# Fitting a minibinder to a barstar family protein

The target is a barstar family protein from Gammaproteobacteria, or possibly one domain of it.

Target sequence: MNKYTIDCVDFETELDFWNGYLAIVEPDGSEFFGKNLDAFWDALSAGGPGYPGDESSVIEVVNTETIRRFRDGNFYRALIKVAEDLNSEPFSSVRLVIR

Its site centers on a helical stretch containing D38, W41, D42 and A46, bordered by loops carrying F32, G47, P49, Y51 and F91. The binder, 64 residues long, faces it with four strands and adjoining loops.

Starting binder: MKIKYKILIREIKGYLFIHIFMIEIDDETGKERILEATRFTFEKDENGNYKLIRIDLINYDYER

Predicted complex (target, then binder):
Amino acid sequence: MNKYTIDCVDFETELDFWNGYLAIVEPDGSEFFGKNLDAFWDALSAGGPGYPGDESSVIEVVNTETIRRFRDGNFYRALIKVAEDLNSEPFSSVRLVIR
Amino acid sequence: MKIKYKILIREIKGYLFIHIFMIEIDDETGKERILEATRFTFEKDENGNYKLIRIDLINYDYER
Repeated sequence: MNKYTIDCVDFETELDFWNGYLAIVEPDGSEFFGKNLDAFWDALSAGGPGYPGDESSVIEVVNTETIRRFRDGNFYRALIKVAEDLNSEPFSSVRLVIR
Repeated sequence: MKIKYKILIREIKGYLFIHIFMIEIDDETGKERILEATRFTFEKDENGNYKLIRIDLINYDYER
């Protein structure tokens, strides 16, 4: 099992979050990674571009106060939804933990 | 602008995923980017046959 930590403390924009993910995880297909929450869902749940790989993964997102401002809080709420949806899918080998 | 399609097939935990990506090719640079994907999800039944259980349209181009 792989464990990744995305530390949001210095993030100022949504792009910082996506680039942070790519830098920490170094996934396959990163040049085709959709830098949005729908594509993120696809990558983590079903192996779309940006998928962490065949080994099970836990992705921990910490110091999230910074990202809660994005889109009037809607980015953070949607990120929580992705984490919940991953937990509910029988095929998901990736857990997303938002702290 | 030119459009092409690419297929990715991946099996995860007894589920089969087929993505059909719609890809934009920039006429000047030749750079490719995914605009959207149609994702077909299949589950293996008791007889070993894959059954389509879900189709998703996924936007890759921009946030919505």

All structures and binding effects here are computed, not measured in a laboratory. Each variant is compared with the baseline, the best design up to that point, and changes always refer to binder residues.

## Around the target's D42 and G47

Problem: What happens with E32N/Y60N?

Solution: Predicted binding is greatly reduced, and the baseline stays. Binder E32 on strand 3 lies against target F32, while loop residue Y60 covers target G34, A39 and P49 and hydrogen-bonds to D42. Asparagine is probably too small to do all that, though the variant cannot be placed reliably and either change could be responsible.

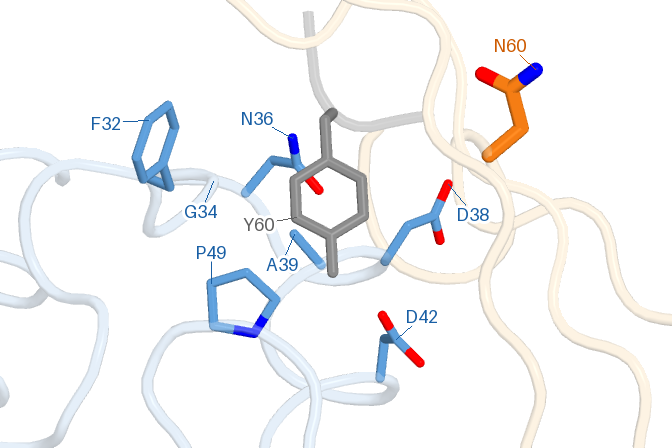
Y60N, with the variant laid onto the earlier pose, near target G34, A39, D42 and P49 (old side chain gray, new orange, target residues blue). Only one of the repeated predictions is pictured each time, with dashes for its possible hydrogen bonds; the text counts only contacts that most of the models share.

Problem: How does L8Q/I12K on strand 1 fare?

Solution: Predicted binding is improved, making this the baseline. L8 only grazes target G47, whereas Q8 hydrogen-bonds to its backbone, as binder R10 stops doing. I12 rests against target A46 and Y51; K12 lies along F91 and hydrogen-bonds to Y51 and the S45 and F91 backbones. Reaching these polar groups plausibly outweighs losses elsewhere, including binder R54's salt bridge to target E89.

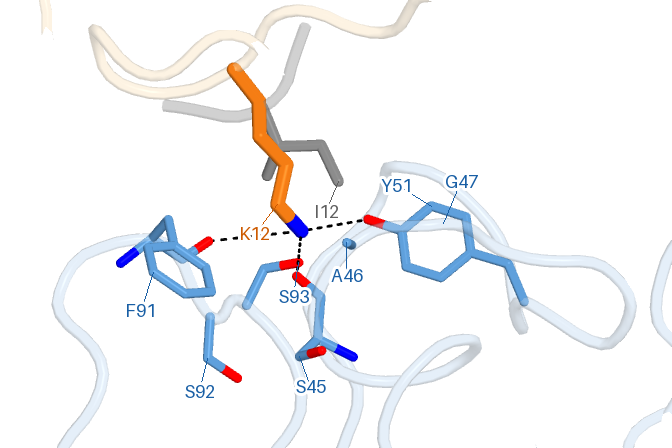
I12K near target S45, A46, Y51 and F91.

Problem: What does H19R/R54K do?

Solution: It is predicted to weaken binding sharply and is dropped. H19 on strand 2 hydrogen-bonds to target D42; R19 makes a salt bridge there and reaches A46 and G48. However, K54 on strand 4 loses R54's contact with target W41, binder D56 also leaves W41, and Q8 loses its hydrogen bond. The longer arginine may unsettle the surrounding fit.

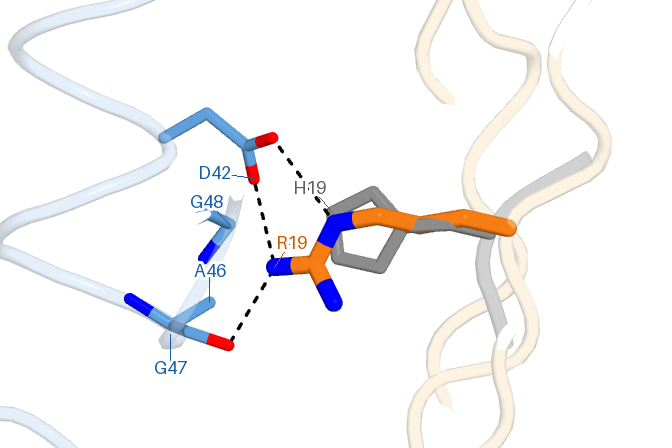
H19R beside target D42, A46 and G48.

Problem: Does Q8M/F17Y help or hurt?

Solution: It is expected to hurt badly, so Q8 and F17 remain. Methionine cannot donate Q8's hydrogen bond to target G47, and tyrosine adds a hydroxyl where F17 on strand 2 meets the nonpolar target residues A46 and F91. Both are plausible costs, but the variant's pose is too uncertain to tell.

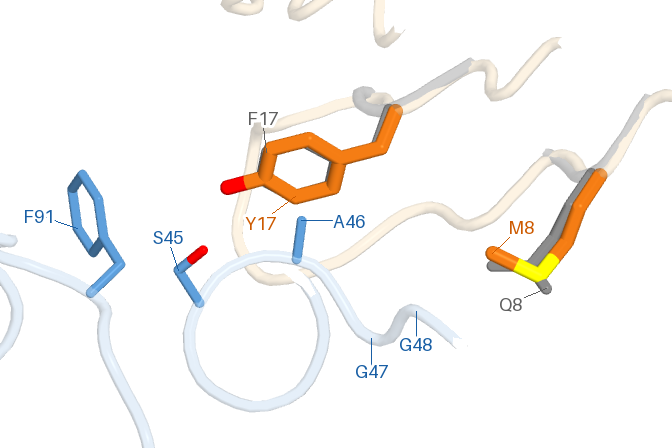
F17Y and Q8M near target A46, G47 and F91.

Problem: Where does F21M/E32D land?

Solution: It comes out far behind in the prediction, without a dependable binding geometry, and is discarded. F21 on strand 2 sits against target P49, and aromatic rings generally pair well with proline. Methionine gives up that flat face, while the shorter D32 may fall short of target F32.

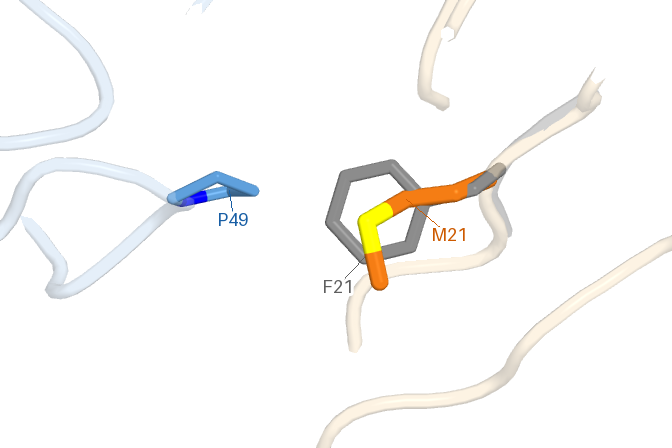
F21M next to target P49.

## Strands 4 and 1, facing the target's W41 and Y51

Problem: What is the effect of D56M/D61T?

Solution: Predicted binding is reduced, and the baseline holds. M56 on strand 4 touches target W41, as D56 does, while T61 loses the loop's faint contact with target N36. Binder R54 regains its salt bridge and I58 reaches target A39, so the contacts do not readily explain the decline.

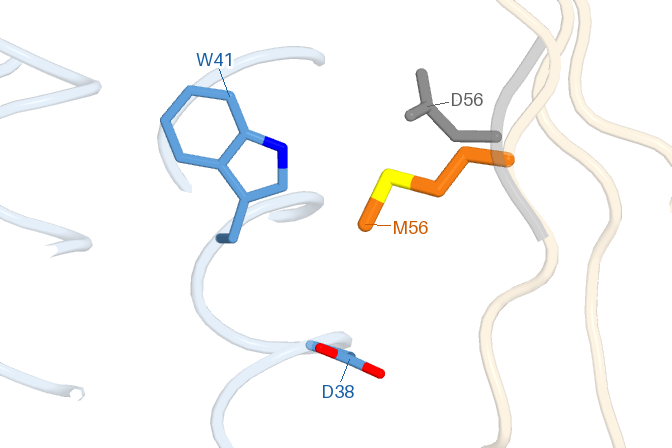
D56M near target D38 and W41.

Problem: What about D56H alone?

Solution: This change is predicted to strengthen binding and joins the baseline. Both side chains touch target W41, and no new contact accounts for the gain. Histidine's ring may suit the tryptophan better, and removing a negative charge may help near this acidic helix.

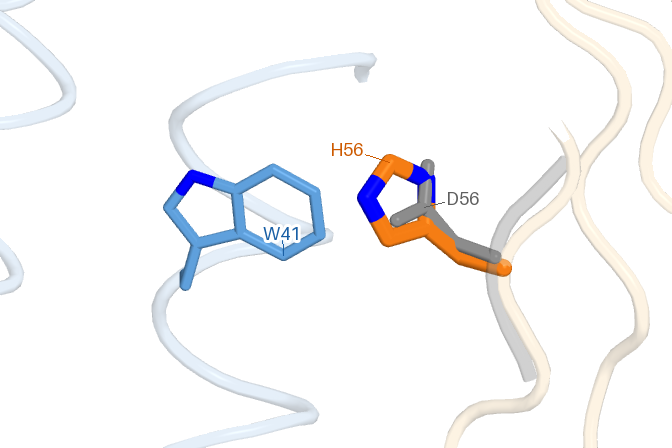
D56H against target W41.

Problem: How does R10M/Y62S compare?

Solution: It comes out ahead in the prediction and becomes the baseline. On strand 1, M10 keeps R10's contacts with target G47 and Y51 but gives up the salt bridge to D54, suggesting that this bridge is dispensable. In the terminal loop, Y62 touches target L15 and K35; the smaller S62 leaves L15 but adds a hydrogen bond to K35's backbone. Either change could supply the gain.

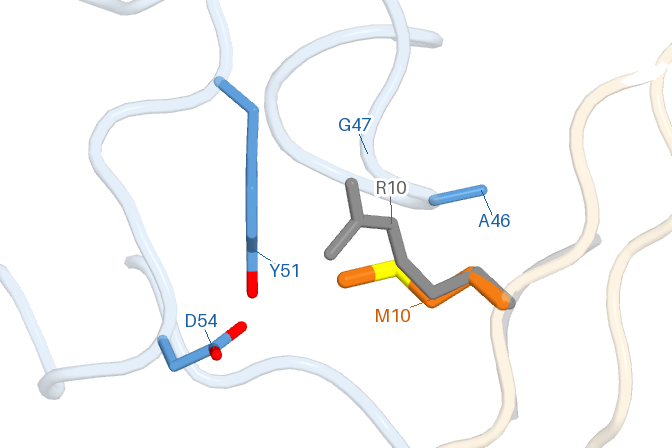
R10M among target G47, Y51 and D54.

Problem: What follows from K12I/H56D, which restores two starting residues?

Solution: Predicted binding is reduced, so K12 and H56 stay. K12, by now hydrogen-bonded to target Y51 and S93 and resting on F91, gives way to a purely nonpolar contact with A46 and Y51. D56 still touches target W41. Since histidine already beats aspartate there in the prediction, lysine's own share remains unclear.

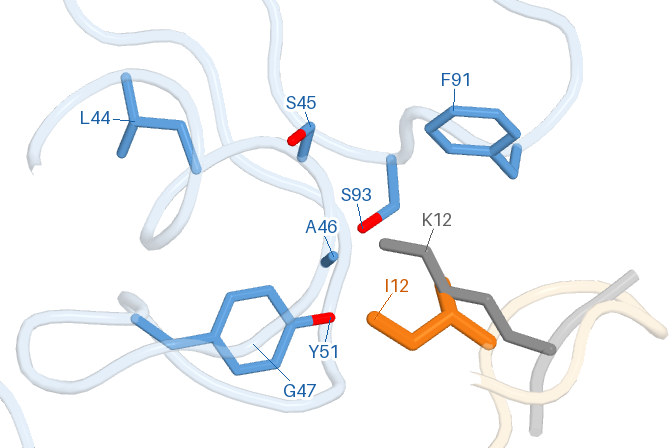
K12I near target A46, Y51, F91 and S93.

## Across the site, from the target's F32 to its F91

Problem: How does the interface respond to K13Y/E32M?

Solution: The pair is expected to hurt severely and is set aside. Loop residue K13 lies along target F91 and hydrogen-bonds to the S92 backbone, which a stiffer tyrosine may struggle to match. M32 removes the charge beside target F32. No convincing pose emerges to separate these effects.

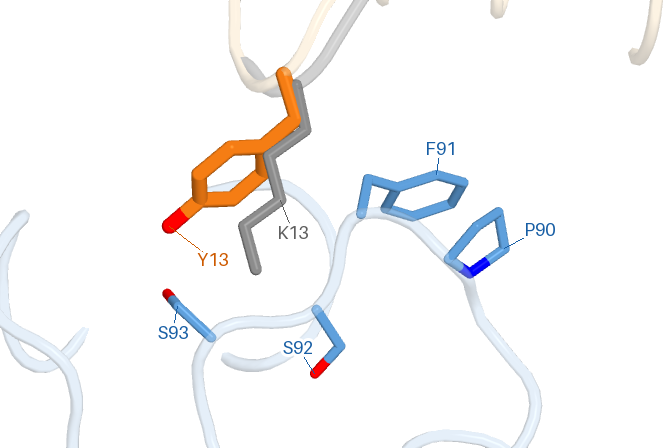
K13Y near target F91 and S92.

Problem: What comes of E32Y/I58F?

Solution: Predicted binding falls steeply, leaving the baseline in place. Y32 still touches target F32, and F58 on strand 4 adds target W41 to I58's contacts with D38 and D42. Binder K12, however, loses its hydrogen bond to target S93. Extra bulk may shift the binder, though the contacts hardly explain so large a drop.

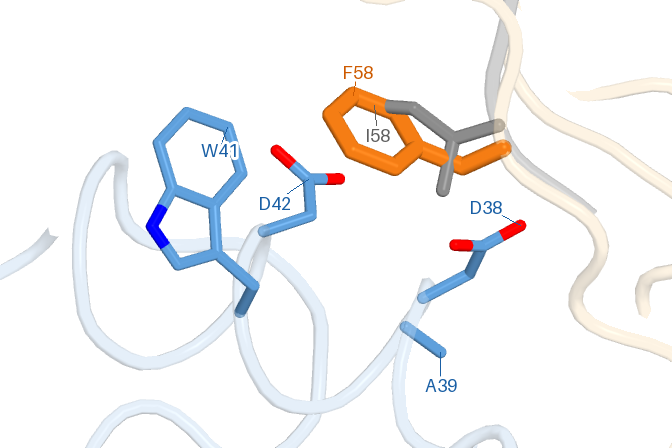
I58F beside target D38, W41 and D42.

Problem: What does the prediction make of F21V/Y60W?

Solution: It comes out far behind and is not kept. V21 no longer reaches target P49. W60 touches target G34 and A39 and hydrogen-bonds to the F32 backbone, but abandons Y60's contact with P49 and its hydrogen bond to D42. Binder Q8 and H19 also lose contacts. Uncovering the proline and losing the tyrosine hydroxyl are likely costs.

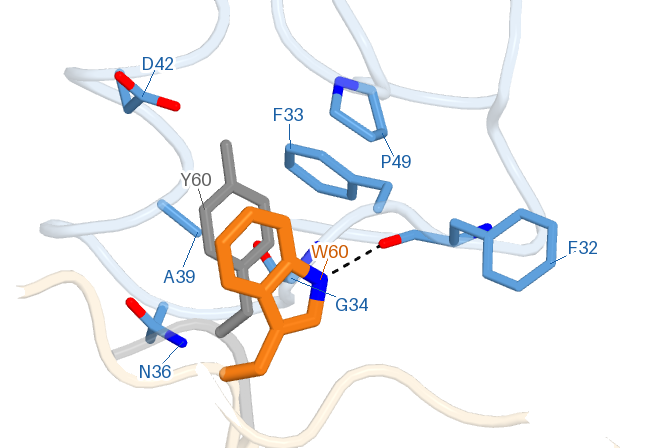
Y60W among target F32, G34, A39, D42 and P49.

Problem: Which way does K13F/F17S go?

Solution: It is predicted to weaken binding greatly, and the baseline stands. F13 touches target F91 and S93 but loses K13's hydrogen bond to S92. S17 keeps F17's contact with F91 but not with A46, probably leaving a gap. Binder R39 and H56 also lose touch with target W41, although R54's salt bridge returns.

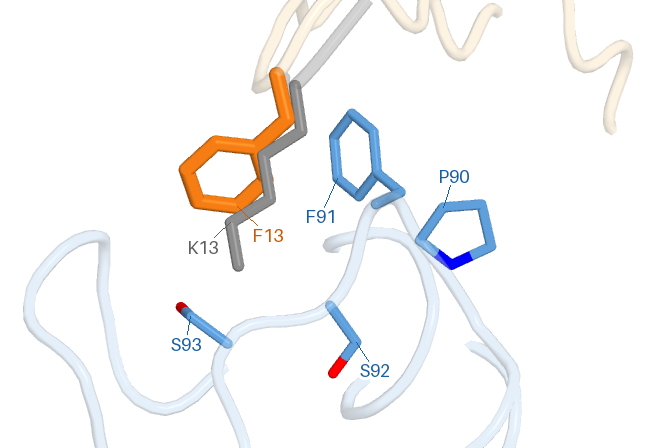
K13F near target F91, S92 and S93.

## Strands 1 and 2

Problem: What happens under K12I/F21R?

Solution: Predicted binding is much reduced, and neither change is adopted. Isoleucine cannot make K12's hydrogen bonds to target Y51 and S93, and arginine puts a charge where F21's ring meets target P49. These explanations are tentative because the model finds no clear placement.

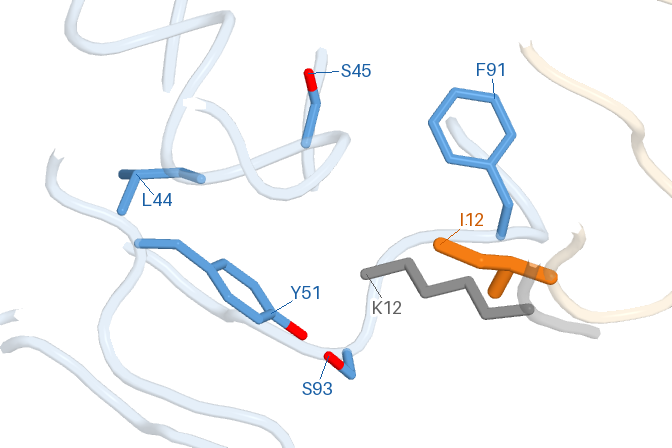
K12I beside target Y51, F91 and S93.

Problem: How does H19N fare by itself?

Solution: It is expected to hurt badly, so H19 remains. Histidine hydrogen-bonds to target D42 while fitting against both D42 and A46. Asparagine can also donate a hydrogen bond, yet the pose becomes unreliable. Alongside the arginine variant, this suggests that size and shape matter here as well as polarity.

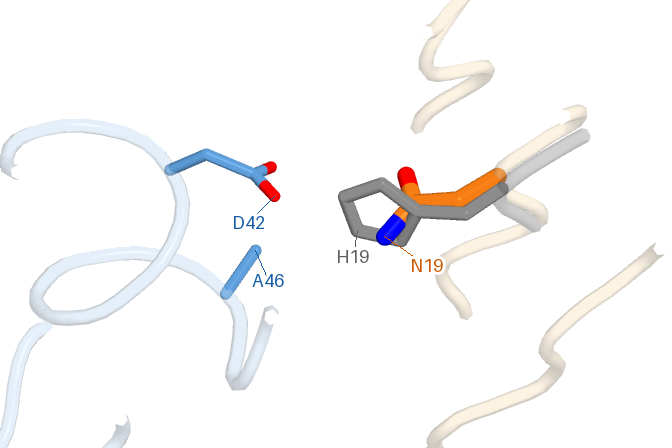
H19N near target D42 and A46.

Problem: What is the result of K12Y/Y15W?

Solution: It trails far behind in the prediction and is dropped. Y12 touches target F91 and S93 without K12's hydrogen bonds, while W15 on strand 2 keeps Y15's contacts with target P90 and F91. Neighboring binder K13 loses its hold on target F91 and S92, perhaps crowded out by the larger rings.

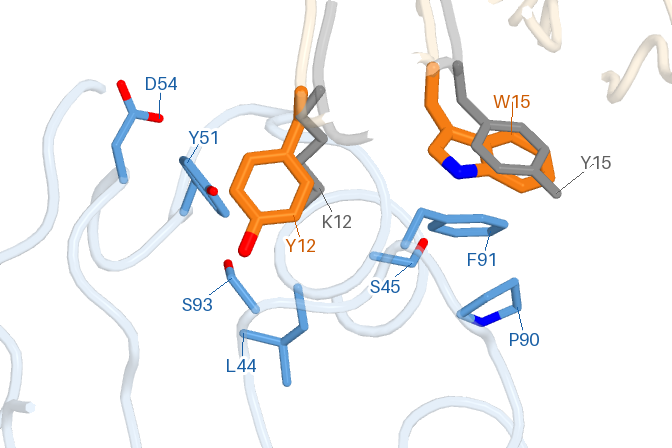
K12Y and Y15W near target Y51, P90, F91 and S93.

## The whole interface

The best design carries L8Q/R10M/I12K/D56H/Y62S. Its predicted binding is far better than the starting binder's, and its interface is modelled with confidence.

Final binder: MKIKYKIQIMEKKGYLFIHIFMIEIDDETGKERILEATRFTFEKDENGNYKLIRIHLINYDSER

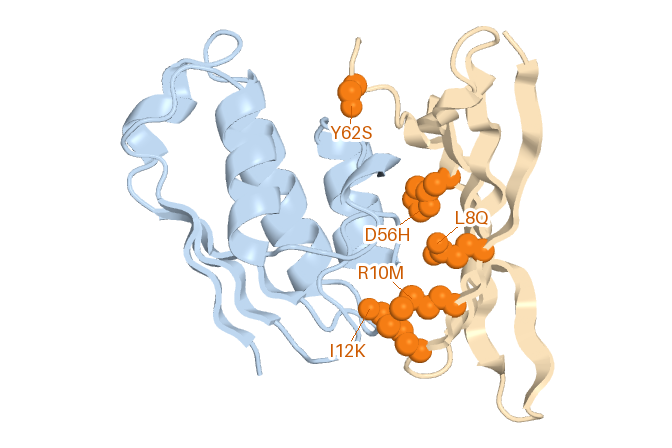
The final complex, with the target pale blue, the binder pale orange and side chains that differ from the start as orange spheres.

At the center, the predictions favor surrounding target D42 with well-fitted polar partners: hydrogen bonds from binder H19 and Y60, and a salt bridge from R39. They favor binder rings against nonpolar target surfaces, with F17 at A46 and F91, F21 and Y60 at P49, Y15 at P90 and F91, and H56 at W41.

Toward the edges, they favor hydrogen-bond donors: binder Q8 for target G47, K12 for Y51 and S93, K13 for S92, and a small S62 for K35. An uncharged M10 suffices against target G47 and Y51.

The predictions argue against replacing H19, disturbing binder F17, F21 or Y60, or adding aromatic bulk at binder positions 12, 13 and 58. Every variant that replaces binder E32 also falls far behind. Only the preferences for H19 and H56 rest on single changes; the other tested positions always change in pairs, so their individual roles remain inferences.